# Substitutions in a minibinder against a PIN-domain protein

The target is a nucleic acid-binding protein from Dehalogenimonas formicexedens that contains a PIN domain; the sequence shown may be just one domain of it.

Target sequence: MVLDTDLLSSFAWVNRADILCAMFSKNMVVPEEVLVELQRIQHIFEKIQKCVSDGHMGTVEFITGSPEATEYFLLVDSGIYGSGEAACMAYLKHHPGTMGSNNLADVFNYCQQNTRRLITTCDILLEACRISFITRATANSIWEGMIRKRRRLPSSTFDGYLALKGIVL

Starting binder, 86 residues: MSRADRREIFRLLRSLLQSFRRFLRRRFGGGYRRLSLAELAALVPEYLATPEGAALLEELMRVPAGPEATPESQRAQVVAIFARGA

Backbone model:
């Protein structure tokens, strides 16, 4: 999985990066450009850097002149994508995996065109509930915390999201 | 390679692309946007032979690009950027 800045920061803001590490340990890649964006807020960066140093997340730096670096440049130059999104998409054009992002409006078509799966913060919380890593009550609490930290979610509560999607746990 | 060097390479690539667009506009007017990828790629050697193209490419090649970068890979990158980004 390649995770963008907004998705990583959403879990870090509520001190729940542990959910990502428990569910996806050693199967996460964070591009250097995403780490640079996270460094704008030091305590958020430190929470994600701990996941990297503990071995749950890998990092990648694009080699100058590589196809990944070329794709990254073109995506940023288009004016459509932030640097973190562009880095994740450039990586996934040349490597297998799933994109983790909340900005569906920008990235959905690119992922579809390149036959890549796309998952959101909401998908991760739902799956964590389904596998009993967290309770429904805990998912609502995390969701409320994310709203308080001004994270954009499609409903005011996790229960509201389940109702919106017609999902029964 | 340093974050500053990465930023400088990105800036020079953007300058090259903007310069290439000016070259195309001078030759074809706004119609350059209808050129195919193959037609754009075929024009790259001519652009790089101009004083401006040669100078910008030389400046790009002077930035430390890391041990795995080669002149060939960087030149291929410039060609790809021009063909796809123009």
């Amino acid at each position: 999985m390649v995770l963008d800045t907004d998705l990583l920061s959403s879990f870090a803001w509520v001190n729940r990066a542990d959910i990502l590490c428990a569910m996806f340990s050693k199967n996460m890649v964070v591009p250097e450009e995403v780490l640079v964006e996270l460094q704008r807020i030091q305590h958020i960066f430190e929470k994600i850097q701990k996941c990297v140093s503990d071995g749950h997340m890998g990092t990648v730096e694009f080699i100058t002149g590589s196809p990944e670096a070329t794709e990254y440049f073109l995506l940023v130059d288009s004016g459509i994508y932030g640097s973190g999104e562009a880095a994740c998409m450039a990586y996934l054009k040349h490597h297998p995996g799933t994109m983790g992002s909340n900005n569906l409006a920008d990235v959905f078509n690119y992922c579809q065109q390149n036959t890549r799966r796309l998952i959101t913060t909401c998908d991760i919380l739902l799956e964590a509930c389904r596998i009993s890593f967290i309770t429904r009550a805990t998912a609502n609490s995390i969701w409320e915390g994310m709203i308080r930290k001004r994270r954009r979610l499609p409903s005011s509560t996790f229960d509201g999201y389940l109702a919106l999607k017609g999902i029964v746990l | 390679m340093s974050r500053a060097d990465r930023r400088e390479i990105f800036r020079l690539l953007r300058s090259l692309l903007q310069s290439f667009r000016r070259f195309l506009r001078r030759r074809f007017g706004g119609g350059y946007r209808r050129l195919s990828l193959a037609e754009l790629a075929a024009l790259v050697p001519e652009y790089l032979a101009t004083p401006e193209g040669a100078a910008l490419l030389e400046e790009l090649m002077r930035v430390p690009a890391g041990p795995e970068a080669t002149p060939e890979s960087q030149r291929a990158q410039v060609v790809a950027i021009f063909a796809r980004g123009a």

The site comprised the target's helical stretch from Thr70 to Asp77, the loop from Glu61 to Gly65, and flanking residues including Glu32, Val36, Gln39 and Lys93. The binder met it with helix 1, helix 5 and a loop. All structures and outcomes here were computed, not measured.

Each mutant was made from, and compared with, the best design so far, initially the starting binder. Substituted residues are always the binder's, and the partners they touch are the target's.

## Arg3Tyr and Ile81Leu

Arg3 lay against Val36 and hydrogen-bonded to Gln39, while Ile81 packed on Phe73. Predicted affinity was much lower, and the mutant was dropped. Neither new residue held a steady contact, and the binder's Leu17 and Ala65 also lost theirs, suggesting that the interface had loosened broadly.

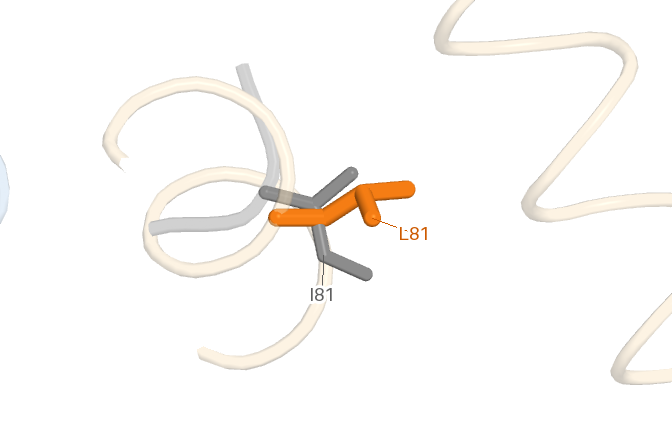
Ile81Leu, with the old binder overlaid on the new pose and no target residue near enough to draw; close-ups show old side chains in gray, new ones in orange and target residues in blue. Each close-up shows one of several predicted models, with close polar atoms joined by dashes; some don't hold up in repeat predictions, and the text doesn't count them.

## Arg14Gln and Ala69Tyr

Arg14 touched Phe73 and formed a salt bridge with Asp77; Ala69 rested on Thr64. The pair was predicted to be deleterious and was not kept. Gln14 retained only Phe73. Tyr69 reached Thr64 and Gly65, but the binder's Ala65 and Gln74 left Thr64 as Met1 and Ile9 met it. The bulky ring may have disturbed the loop's fit.

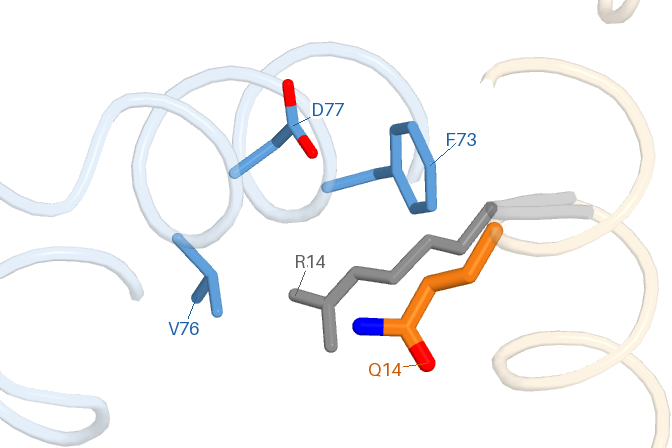
Arg14Gln beside the target's Phe73, Val76 and Asp77.

## Ile9Tyr and Leu17Lys

Ile9 grazed Thr64, and Leu17 packed against Phe73. These substitutions were predicted to be neutral and were not adopted. The binder took a different pose, with neither new residue in steady contact, so the result said little about their fit in the original one.

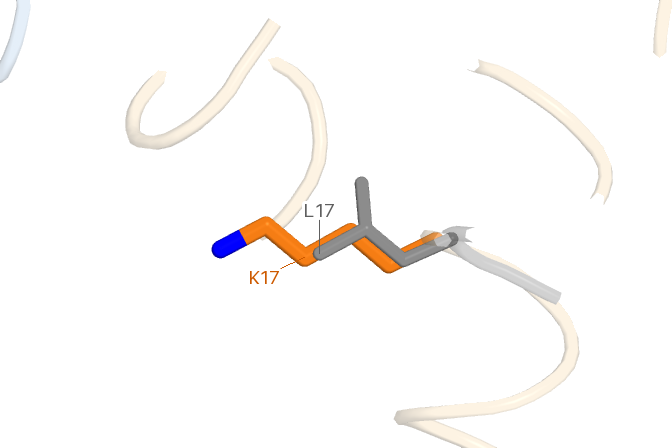
Leu17Lys, with the old binder overlaid on the new pose and no target residue within drawing range.

## Phe10Tyr and Arg14Asp

Phe10 sat against Tyr72, Phe73 and Val76, and Arg14 linked Phe73 and Asp77. Predicted affinity hardly changed, and the starting design stayed. The pose again shifted, leaving both new residues without steady partners. An aspartate facing Asp77 might have discouraged the original arrangement, but the contacts did not explain the even outcome.

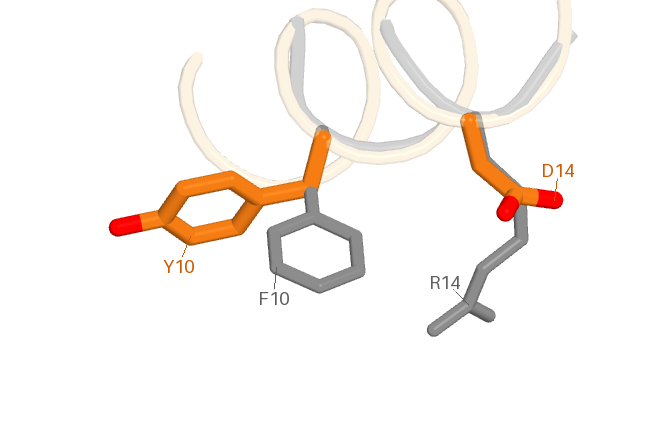
Phe10Tyr and Arg14Asp, with the old binder overlaid on the new pose and no target residue nearby.

## Arg6Gly and Ile81Pro

Arg6 packed and formed a salt bridge with Glu61; Ile81 contacted Phe73. The combination was predicted to be very harmful and was rejected. No reliable pose emerged. Glycine and proline both tend to destabilize helices, so the fold may have suffered along with the contacts.

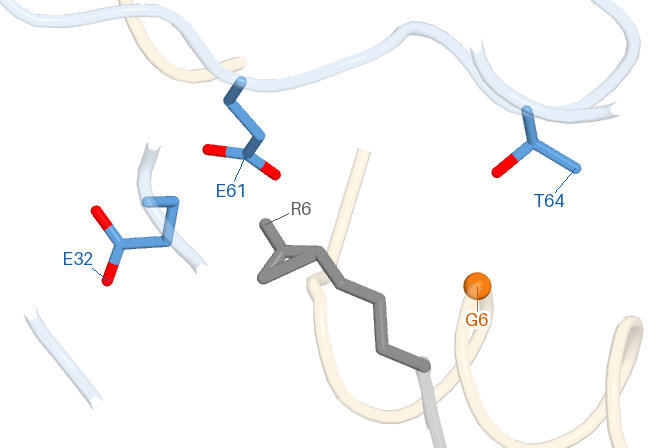
Arg6Gly, placed on the earlier pose, near the target's Glu32, Glu61 and Thr64.

## Phe10Ile and Ala69Leu

Phe10 covered Tyr72, Phe73 and Val76, while Ala69 touched Thr64. Predicted affinity fell sharply, and the mutant was discarded. It could not be placed with confidence. Isoleucine may have covered the aromatic patch poorly, or leucine may have crowded the loop.

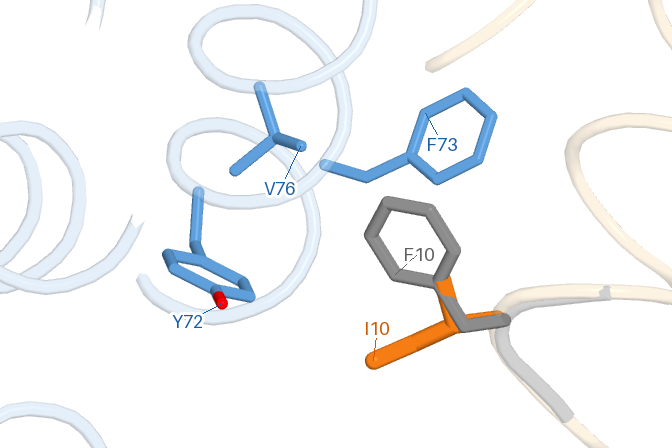
Phe10Ile, placed on the earlier pose, with the target's Tyr72, Phe73 and Val76.

## Arg6Tyr and Gly85Ala

Arg6 paired with Glu61, and Gly85 only brushed Leu74. This mutant was set aside with much lower predicted affinity. Its pose was uncertain. Tyrosine cannot form the salt bridge, though the added methyl group at position 85 could also have mattered.

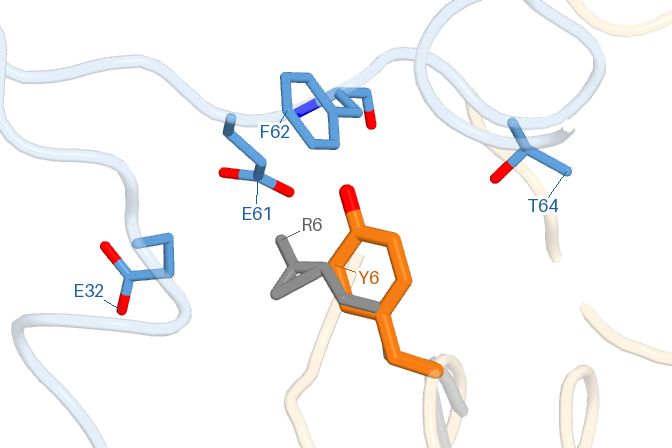
Arg6Tyr, placed on the earlier pose, among the target's Glu32, Glu61, Phe62 and Thr64.

## Leu13Met and Ala80Val

Leu13 packed on Phe73, and Ala80 just reached Thr70. The changes were predicted to be strongly deleterious and were not retained. Met13 still met Phe73 and Val80 now packed on Thr70, so the contacts offered no explanation. Valine's weak helix preference was one possible cause.

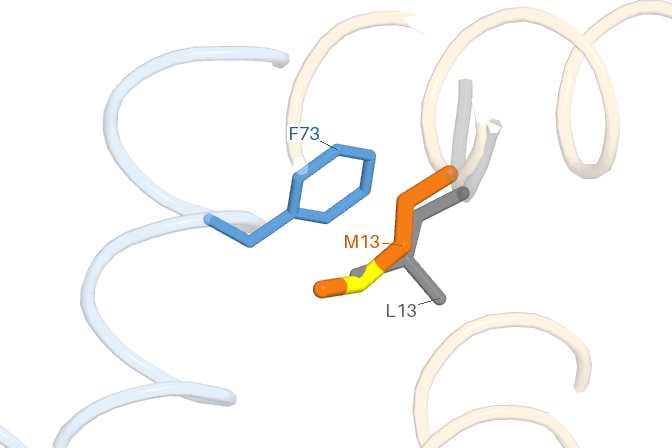
Leu13Met against the target's Phe73.

## Met1Leu and Arg6Leu

Met1 lightly touched Glu61 and Thr64, while Arg6 held its salt bridge to Glu61. The pair was predicted to be harmless but was not taken forward. Neither leucine made steady contact in the altered pose, so this did not show that the original interface could spare Arg6.

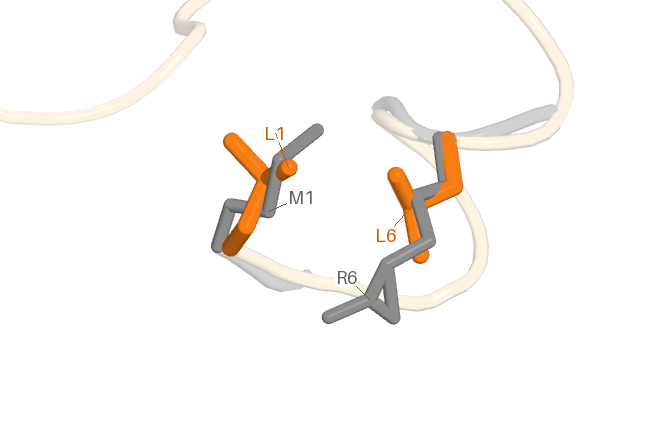
Arg6Leu and Met1Leu, with the old binder overlaid on the new pose and no target residue close enough to show.

## Gln74Arg and Ala80Glu

Gln74 lay on Thr64, and Ala80 grazed Thr70. Predicted affinity was higher, and this mutant became the best design so far. Glu80 packed on Thr70, whereas Arg74 only skimmed Thr64. The binder's Arg14 lost its salt bridge to Asp77, and its Ala65 lost a backbone hydrogen bond to Thr64. Glutamate's longer, helix-friendly side chain may have helped, but neither substitution was tested alone.

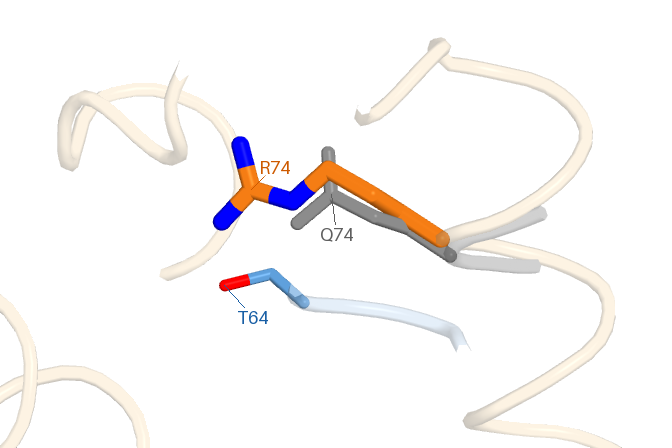
Gln74Arg next to the target's Thr64.

## Arg3His and Ala69Phe

Arg3 contacted Val36 and Gln39; Ala69 sat on Thr64. The substitutions were predicted to be highly deleterious and were abandoned. His3 had no steady partner, while Phe69 spread across Ile63, Thr64, Gly65 and Ser66. The wider loop contact apparently could not offset the loss of arginine's reach, or was itself a poor fit.

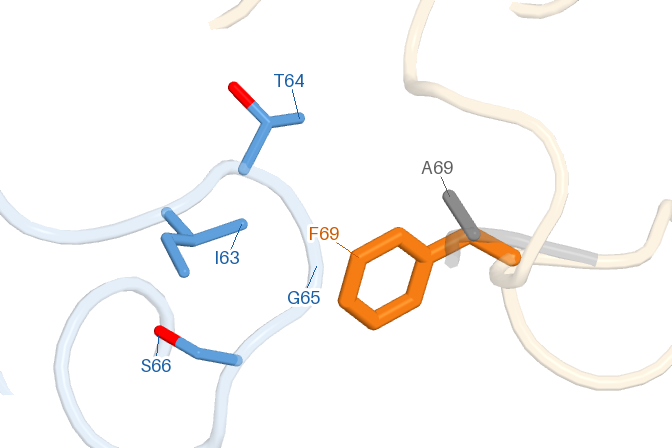
Ala69Phe, with the old binder overlaid on the new pose, along the target's Ile63, Thr64, Gly65 and Ser66.

## Met1Lys and Phe10Trp

Met1 brushed Glu61 and Thr64, and Phe10 lay on Tyr72, Phe73 and Val76. Predicted affinity was far lower, so neither change was kept. Lys1 had no steady contact, and Trp10 lost Val76. The binder's Arg3 traded Val36 for a salt bridge with Glu32. The larger ring may have fitted the patch less closely.

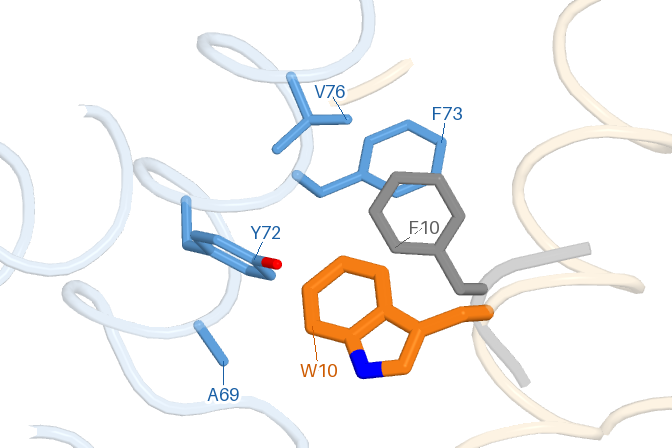
Phe10Trp with the target's Ala69, Tyr72, Phe73 and Val76.

## Arg3His and Leu13Glu

Arg3 engaged Val36 and Gln39, while Leu13 rested on Phe73. This pair was predicted to be harmful and was dropped. In a different pose, His3 packed on Ile63, and Glu13 hydrogen-bonded to Thr64 while still touching Phe73. A charge beside that hydrophobic ring may have encouraged the shift.

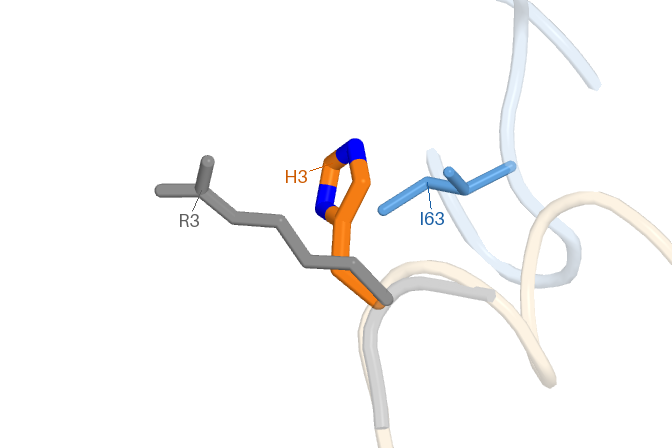
Arg3His, with the old binder overlaid on the new pose, beside the target's Ile63.

## Ile9Pro and Ile81Leu

Ile9 made slight contact with Thr64, and Ile81 packed on Phe73. Predicted affinity dropped steeply, and the mutant was rejected. No dependable pose was found. Proline probably disrupted helix 1, although Leu81 may have contributed.

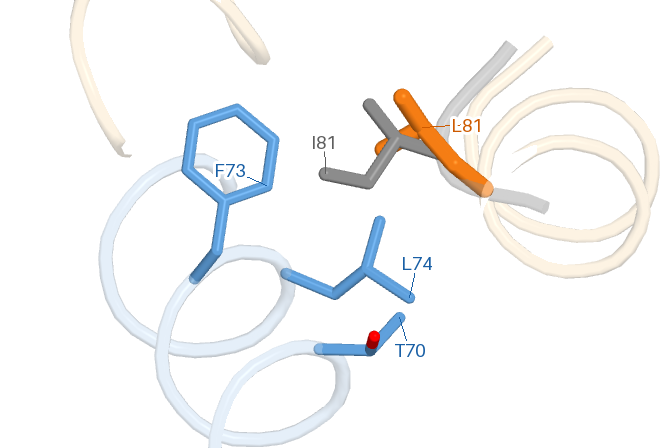
Ile81Leu near the target's Thr70, Phe73 and Leu74.

## Arg3Lys and Arg84Gln

Arg3 touched Val36 and Gln39. Arg84 formed a salt bridge with Glu71 and packed on Leu74, close to the like charge of Lys93. The pair was predicted to be very harmful and was not adopted. Lys3 only grazed Gln39, and Gln84 kept just Leu74, though the binder's Arg14 regained Asp77. Any relief of repulsion from Lys93 seemed outweighed by the lost contacts.

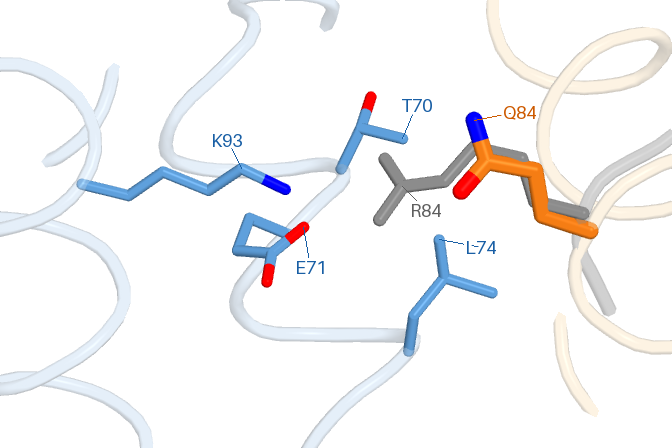
Arg84Gln among the target's Thr70, Glu71, Leu74 and Lys93.

## Ser73Ala and Gln77Ser

The binder's Ser73 skimmed Thr64 and Gly65, while its Gln77 packed on Gly65 and hydrogen-bonded to Thr70. The changes were predicted to be beneficial, making this the best design so far. Ala73 grazed only Gly65, Ser77 preserved both of glutamine's contacts, and the binder's Arg3 gained a salt bridge to Glu32. The smaller side chains may have let helix 5 settle more comfortably against the loop.

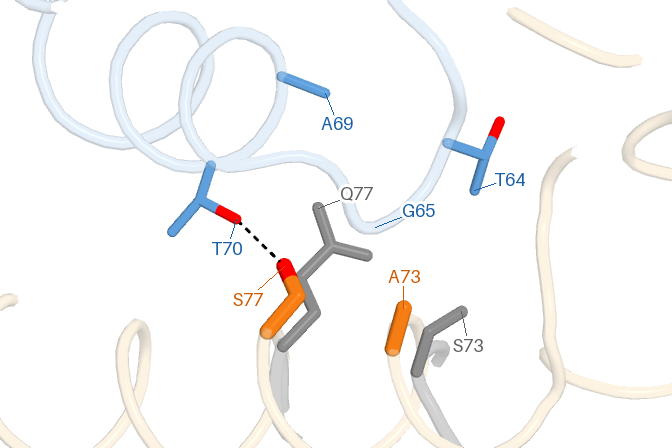
Gln77Ser and Ser73Ala facing the target's Thr64, Gly65, Ala69 and Thr70.

## Glu80Asp and Ile81Leu

Glu80 packed on Thr70, and Ile81 now touched both Phe73 and Leu74. Predicted affinity was much lower, and the mutant was discarded. Leu81 kept both partners, but the shorter Asp80 scarcely reached Thr70. Also lost were the binder's Arg3 salt bridge to Glu32, Ile9 packing on Thr64 and Ser77 hydrogen bond to Thr70. Either substitution could have unseated helix 5.

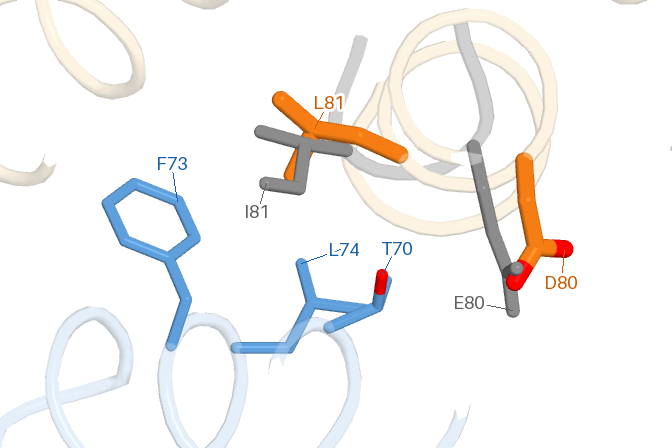
Ile81Leu and Glu80Asp beside the target's Thr70, Phe73 and Leu74.

## The design with Ser73Ala, Gln74Arg, Gln77Ser and Ala80Glu

The best design overall carried these four substitutions, all in helix 5. Its predicted affinity was higher than the starting binder's, and its interface was modelled with confidence.

Final binder: MSRADRREIFRLLRSLLQSFRRFLRRRFGGGYRRLSLAELAALVPEYLATPEGAALLEELMRVPAGPEATPEARRASVVEIFARGA

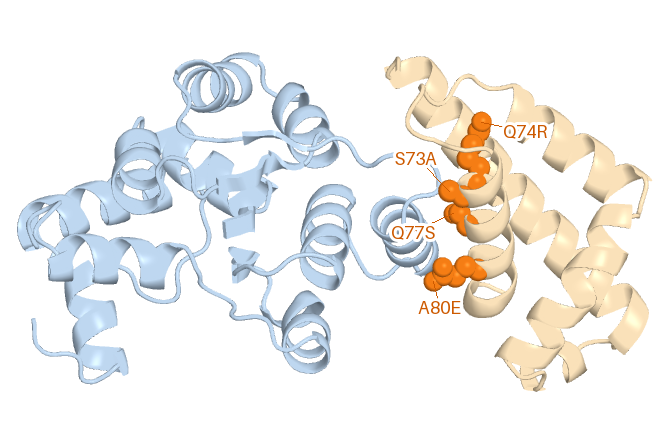
The final complex, with the target in pale blue, the binder in pale orange and side chains that differ from the start as orange spheres.

## What the target wants from a binder

The predictions favored a hydrophobic center around the target's Phe73, supplied by the binder's Phe10, Leu13, Leu17 and Ile81 together with Arg14. Phenylalanine at position 10 also covered Tyr72 and Val76, which no replacement matched.

Around that center, they favored arginines facing acidic target residues: Arg3 to Glu32, with further contacts to Val36 and Gln39; Arg6 to Glu32 and Glu61; Arg21 to Asp77; and Arg84 to Glu71. Arg14's salt bridge appeared dispensable. Near the target's loop and Thr70, the favored binder had small residues at 69, 73 and 77, a hydrogen-bonding side chain at 77, and arginine at 74 paired with glutamate at 80.

The predictions argued against replacing Arg3 or Ile81, even conservatively, enlarging Ala69, or putting proline into the contacting helices. Because every mutant carried two substitutions, these single-position preferences remain inferences.